Student: What is the starting design, and how does it sit on its target?

The target is a carbon storage regulator from Alphaproteobacteria: MALILGVKIGDVVDVAERWVAVLSIDTRESATLIGSGGQKITVSSDQMTQVAPDVWIGLGPDAATSRLRLVFDAPRHIPITRRHD

The starting binder is a nanobody, numbered sequentially along its chain: EVQLVESGGGLVQPGGSLRLSCTASGMTFIILSMGWYRQAPGNQRELAATILSNGITLYADSVKGRFTISRDKNTVYLQMNSLKPEDTAVYYCHLIARIASGPVLEYWGQGTQVTVSS

Tutor: It lies against the target's strands. In the binder, CDR1's Leu32 and Ser33, CDR2's Leu52 and CDR3's Ile96 gather around target Leu23. Binder Leu47 and Leu58 cover target Trp19, while framework Tyr37 hydrogen-bonds to the backbone of target Gly38. CDR3 also reaches the target's Ser24, Asp26 and Lys40. All the structures and binding outcomes here come from computation, not measurement.

Student: How does the mutant Leu52Phe/Ile56Ser/Arg98Tyr compare with that parent?

Tutor: It scores far below it. In the parent, Leu52 rests on target Leu23, Ile56 rests on target Gly10, and Arg98 forms a hydrogen bond with target Ser24 and a salt bridge with Asp26. Tyrosine cannot supply that charge, but the mutant has no reliable pose, and the blame cannot be pinned on any single replacement.

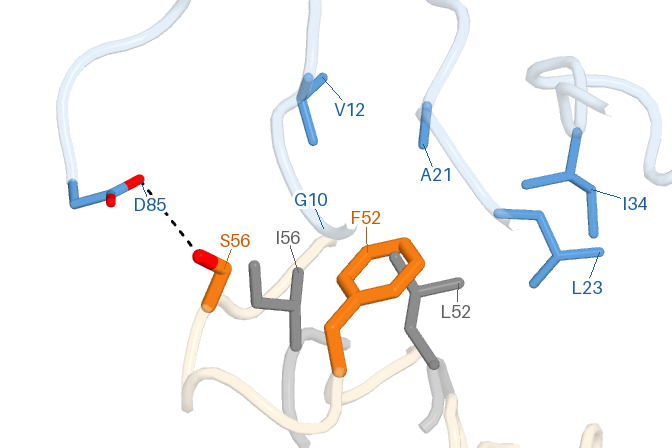
Leu52Phe and Ile56Ser near target Gly10, Val12 and Leu23, with old side chains in gray, new ones in orange and target residues in blue. Each close-up shows one of several predicted models, with close polar atoms joined by dashes; the discussion ignores those that don't recur across predictions.

Student: What about Ser33Leu/Arg98Thr/Ala100Ser?

Tutor: This mutant is predicted to bind more weakly, and its placement is uncertain. Leucine adds bulk where Ser33 meets target Leu23, threonine removes the charge facing target Asp26, and Ala100 has no steady contact to lose. Their separate effects are unknown.

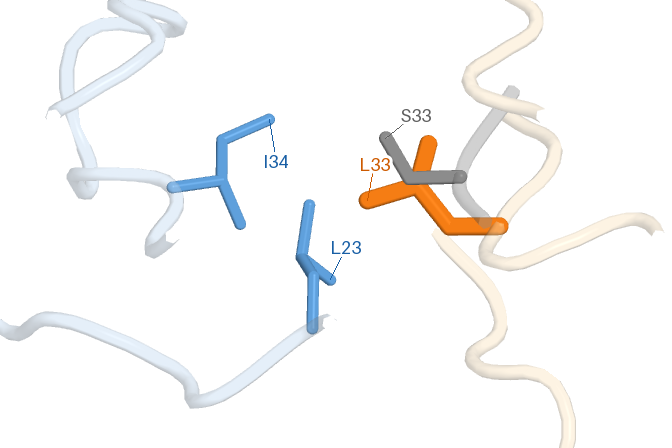
Ser33Leu beside target Leu23 and Ile34.

Student: And Leu32Trp alone?

Tutor: That is predicted to be very harmful. Leu32 fits against the target's Leu23 and Ser24, whereas the tryptophan mutant finds no convincing position. A large, rigid ring system may be more than this spot can hold.

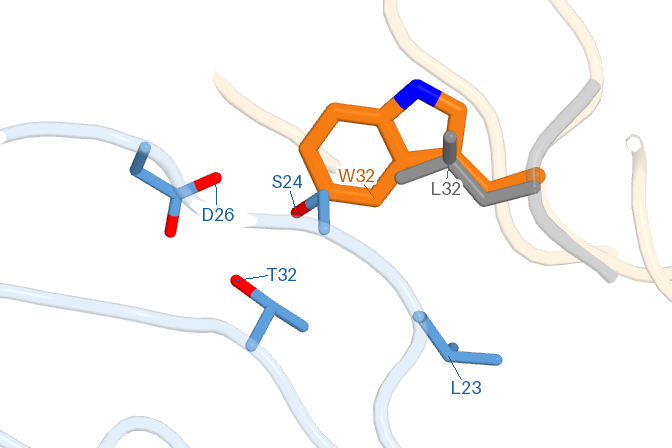
Leu32Trp with target Leu23, Ser24, Asp26 and Thr32.

Student: What does Ser33Val do?

Tutor: It is predicted to be helpful, and the mutant becomes the parent. Serine touches only target Leu23, while valine also reaches target Ile34. A small, branched hydrophobic group plausibly suits these greasy side chains better than a hydroxyl does. Elsewhere, binder Tyr37 gains contact with target Gly37, binder Leu52 meets target Gly10, and binder His94 hydrogen-bonds to the backbone of target Gly38.

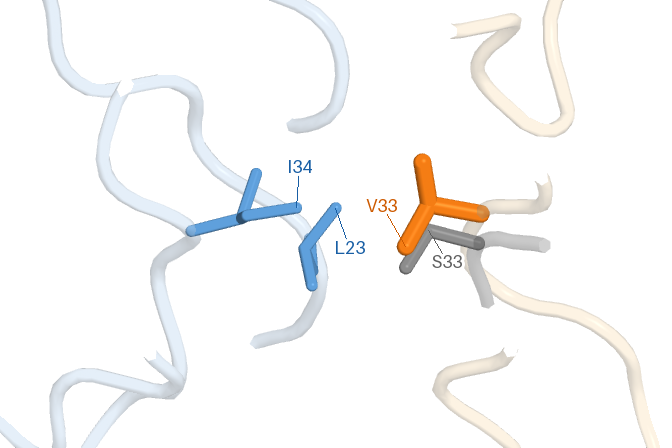
Ser33Val next to target Leu23 and Ile34.

Student: How does Arg98Leu fare?

Tutor: It scores far below the parent, with no dependable pose. Leucine can neither hydrogen-bond to target Ser24 nor pair with Asp26. With this replacement isolated, the inference is that arginine's polar, charged tip matters, which also fits the tyrosine and threonine mutants.

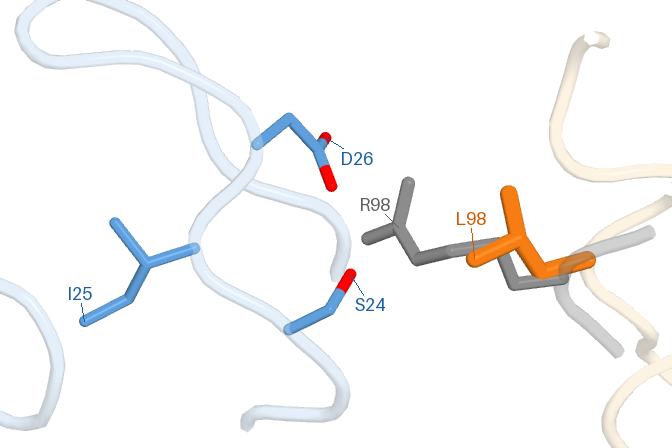
Arg98Leu facing target Ser24, Ile25 and Asp26.

Student: What happens with Asn54Asp in CDR2?

Tutor: Predicted binding is much weaker, and the mutant cannot be placed with confidence. Asn54 only grazes the target's Ile9 and Gly10, so its contacts do not explain the drop. A negative charge may be unwelcome near target Asp11, but that is a guess.

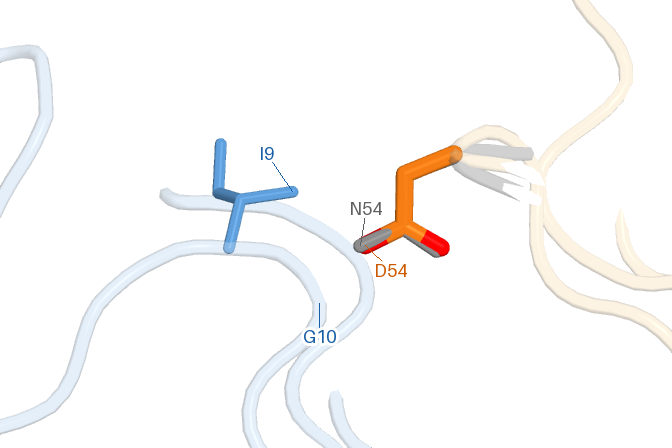
Asn54Asp laid onto the parent's pose, near target Ile9 and Gly10.

Student: And Glu106Lys in CDR3?

Tutor: The charge reversal is predicted to be very harmful, leaving no trustworthy pose. Glu106 lies lightly against the target's Gly38, Gln39 and Lys40. Opposite charges can attract without close contact, so the mutant may trade attraction to Lys40 for repulsion.

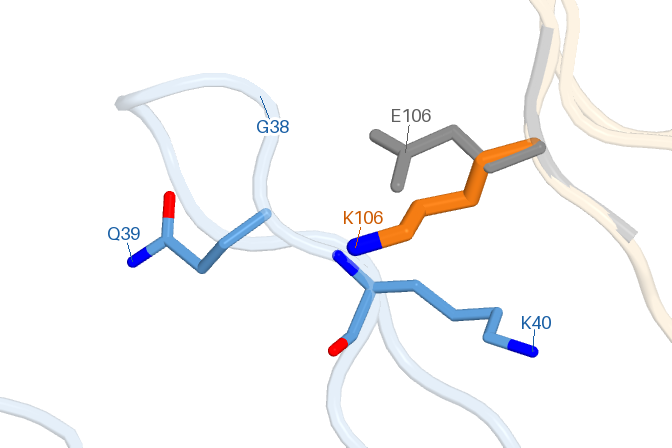
Glu106Lys laid onto the parent's pose, with target Gly38, Gln39 and Lys40.

Student: What is the outcome for His94Phe?

Tutor: The mutant scores far below the parent. His94 sits against target Gly38 and hydrogen-bonds to its backbone. Phenylalanine keeps a flat ring but has no nitrogen for that bond, a likely reason why no settled pose emerges.

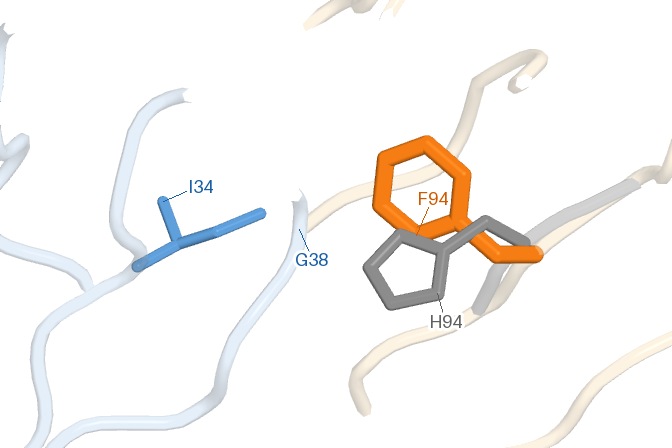
His94Phe laid onto the parent's pose, beside target Ile34 and Gly38.

Student: How about Ile96Thr?

Tutor: It is predicted to bind much more weakly, and its position on the target is unresolved. Ile96 nestles among the target's Leu23, Ile34 and Lys40. Threonine is similarly branched but shorter and polar, so it probably covers this hydrophobic patch poorly.

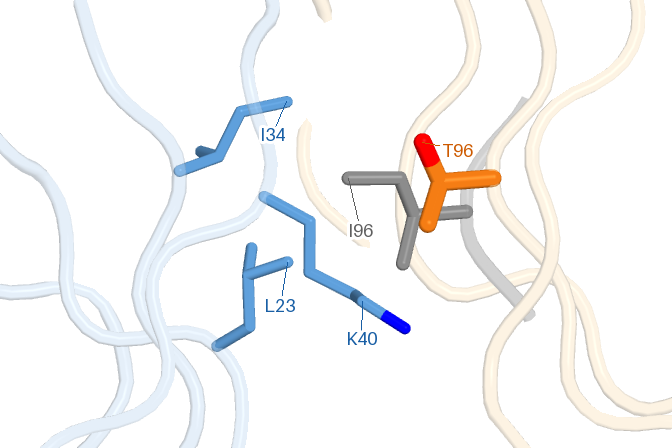
Ile96Thr among target Leu23, Ile34 and Lys40.

Student: Back at position 32, what does Leu32Tyr give?

Tutor: A mutant that scores below the parent. Tyrosine touches target Leu23 and Ser24 just as leucine does, but other contacts disappear: binder Leu52 leaves target Gly10, binder Ile96 leaves target Lys40, and Arg98 loses its hydrogen bond to Ser24. The ring seems to fit at its neighbors' expense, consistent with the larger tryptophan faring worse still.

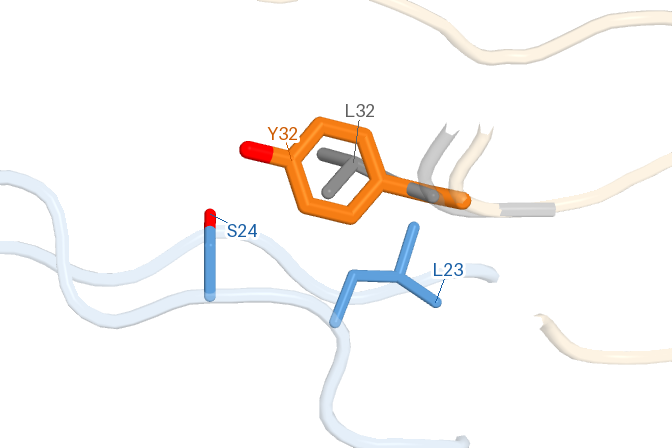
Leu32Tyr against target Leu23 and Ser24.

Student: What about Ile56Arg?

Tutor: It is predicted to bind more tightly, so this mutant is the new parent. Isoleucine merely leans on target Gly10. Arginine hydrogen-bonds to the backbones of the target's Gly10 and His84, lies against Val12, and forms a salt bridge with the terminal Asp85. Its long stem and charged tip appear to suit a spot that mixes hydrophobic and polar groups.

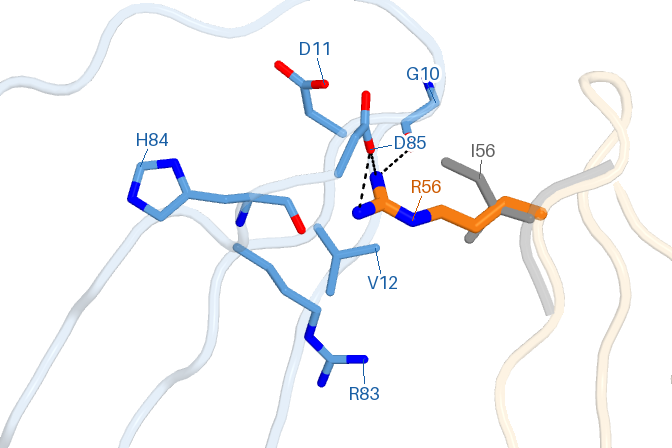
Ile56Arg with target Gly10, Asp11, Val12, Arg83, His84 and Asp85.

Student: How does Asn54Tyr do on that parent?

Tutor: It is predicted to be harmful. Where asparagine brushes target Gly10, tyrosine settles against target Ile9. However, binder Leu47 and Thr50 both lose target Trp19, and binder Leu52 loses Gly10. The new contact may come at the cost of shifting the binder off its other supports.

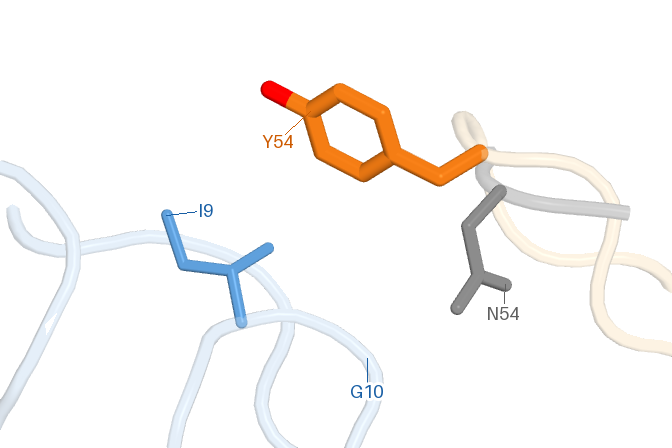
Asn54Tyr near target Ile9 and Gly10.

Student: And Leu32Gln/His94Trp/Val104Asp?

Tutor: Together they score below the parent. Gln32 only skims target Leu23, which leucine contacts firmly. Trp94 reaches target Ile34 but gives up histidine's bond to Gly38. Asp104 keeps valine's backbone hydrogen bond to target Lys40 and adds a hydrogen bond to Ser24. Binder Val33, Tyr37 and Thr50 also lose their contacts with target Ile34, Gly37 and Trp19, respectively. The losses apparently outweigh the gains, though no replacement can be judged separately.

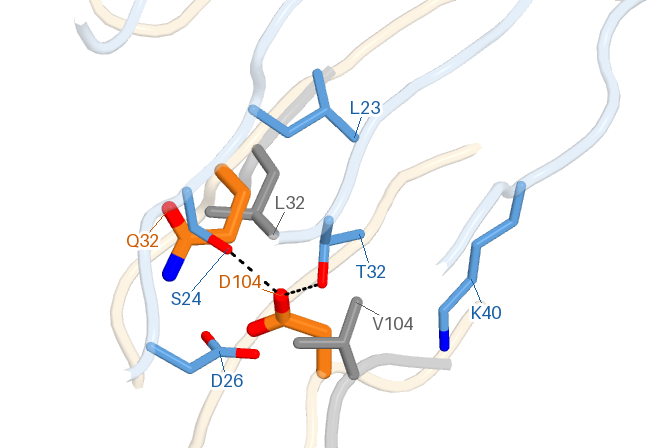
Val104Asp and Leu32Gln with target Leu23, Ser24, Asp26, Thr32 and Lys40.

Student: What comes of Leu58Ser/His94Met/Ile96Arg?

Tutor: Much weaker predicted binding, with no credible pose. Serine shrinks the side chain covering target Val12 and Trp19, methionine cannot reproduce histidine's bond to target Gly38, and arginine brings a positive charge to the patch formed by target Leu23, Ile34 and Lys40. Any of these could contribute.

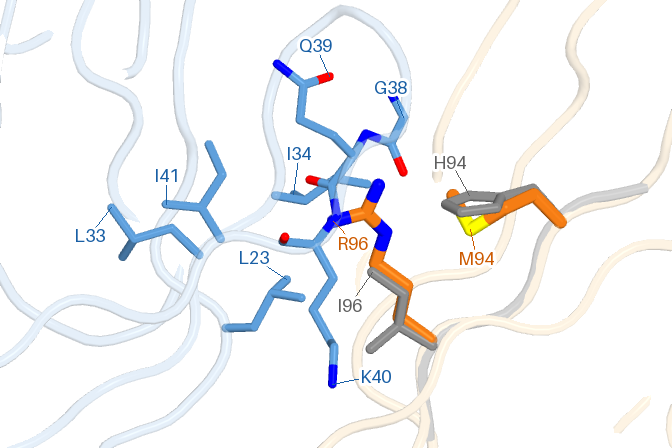
Ile96Arg and His94Met laid onto the parent's pose, with target residues including Leu23, Ile34, Gly38 and Lys40.

Student: How does Thr28Asp/Ile30Thr/Thr57Ala turn out?

Tutor: The combination is predicted to be helpful and is carried forward as the parent. None of these binder positions, in CDR1 and CDR2, touches the target steadily before or after, so contacts do not explain the gain. An effect on loop shape is possible, but no single replacement can take the credit.

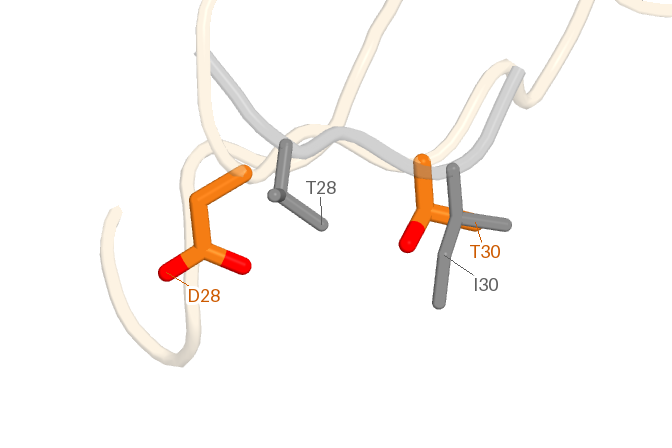
Thr28Asp and Ile30Thr, with no target residue close enough to be drawn.

Student: And Val33Ala?

Tutor: It scores below the parent. Alanine keeps target Leu23 but no longer reaches Ile34. Although binder Glu106 gains contact with target Lys40, binder Tyr37, Thr50 and Leu52 lose target Gly37, Trp19 and Ala21, respectively. Like serine, alanine seems too small to fill the space valine occupies.

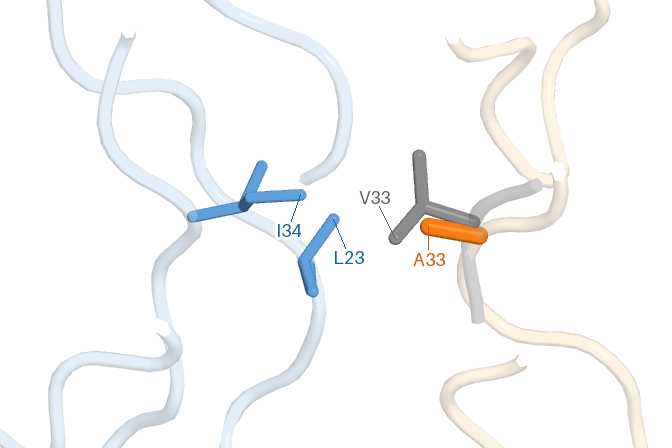
Val33Ala beside target Leu23 and Ile34.

Student: Which design is best overall?

Tutor: The one carrying Thr28Asp/Ile30Thr/Ser33Val/Ile56Arg/Thr57Ala. It scores far above the starting design, and its interface is modelled with confidence. Arg56 still contacts target Gly10 and Val12 there, but its links to His84 and Asp85 do not persist, so they are less certain.

Its sequence is: EVQLVESGGGLVQPGGSLRLSCTASGMDFTILVMGWYRQAPGNQRELAATILSNGRALYADSVKGRFTISRDKNTVYLQMNSLKPEDTAVYYCHLIARIASGPVLEYWGQGTQVTVSS

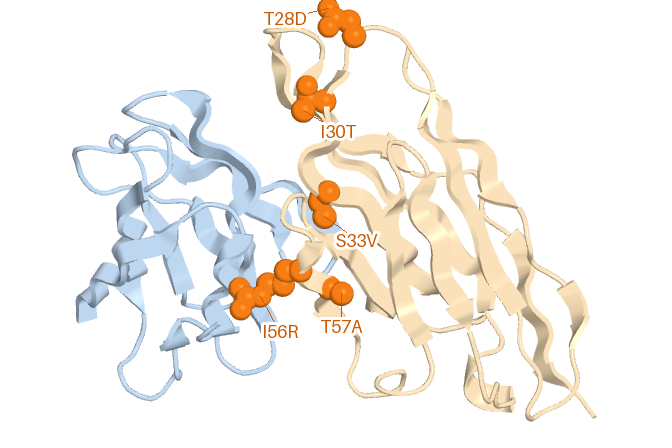
The final complex, with the target in pale blue, the binder in pale orange and the side chains that differ from the start as orange spheres.

Student: So what does this target want from a binder?

Tutor: The predictions favor closely fitting hydrophobic side chains over the target's Leu23 and Ile34, supplied by binder Leu32, Val33 and Ile96. The target's Trp19 is covered by binder Leu47, Thr50 and Leu58, though none of these is changed alone. Around those patches, the predictions favor specific polar partners: binder Arg98 for target Ser24 and Asp26, His94 alongside Tyr37 for the Gly38 backbone, and Arg56 for the Gly10 backbone. Binder Asn54 and Glu106 are best kept despite their light contact.

In the binder, the predictions argue against large rings at 32, anything smaller than valine at 33, aspartate or tyrosine at 54, a ring unable to hydrogen-bond at 94, a smaller polar residue at 96, loss of the charge at 98, and lysine at 106.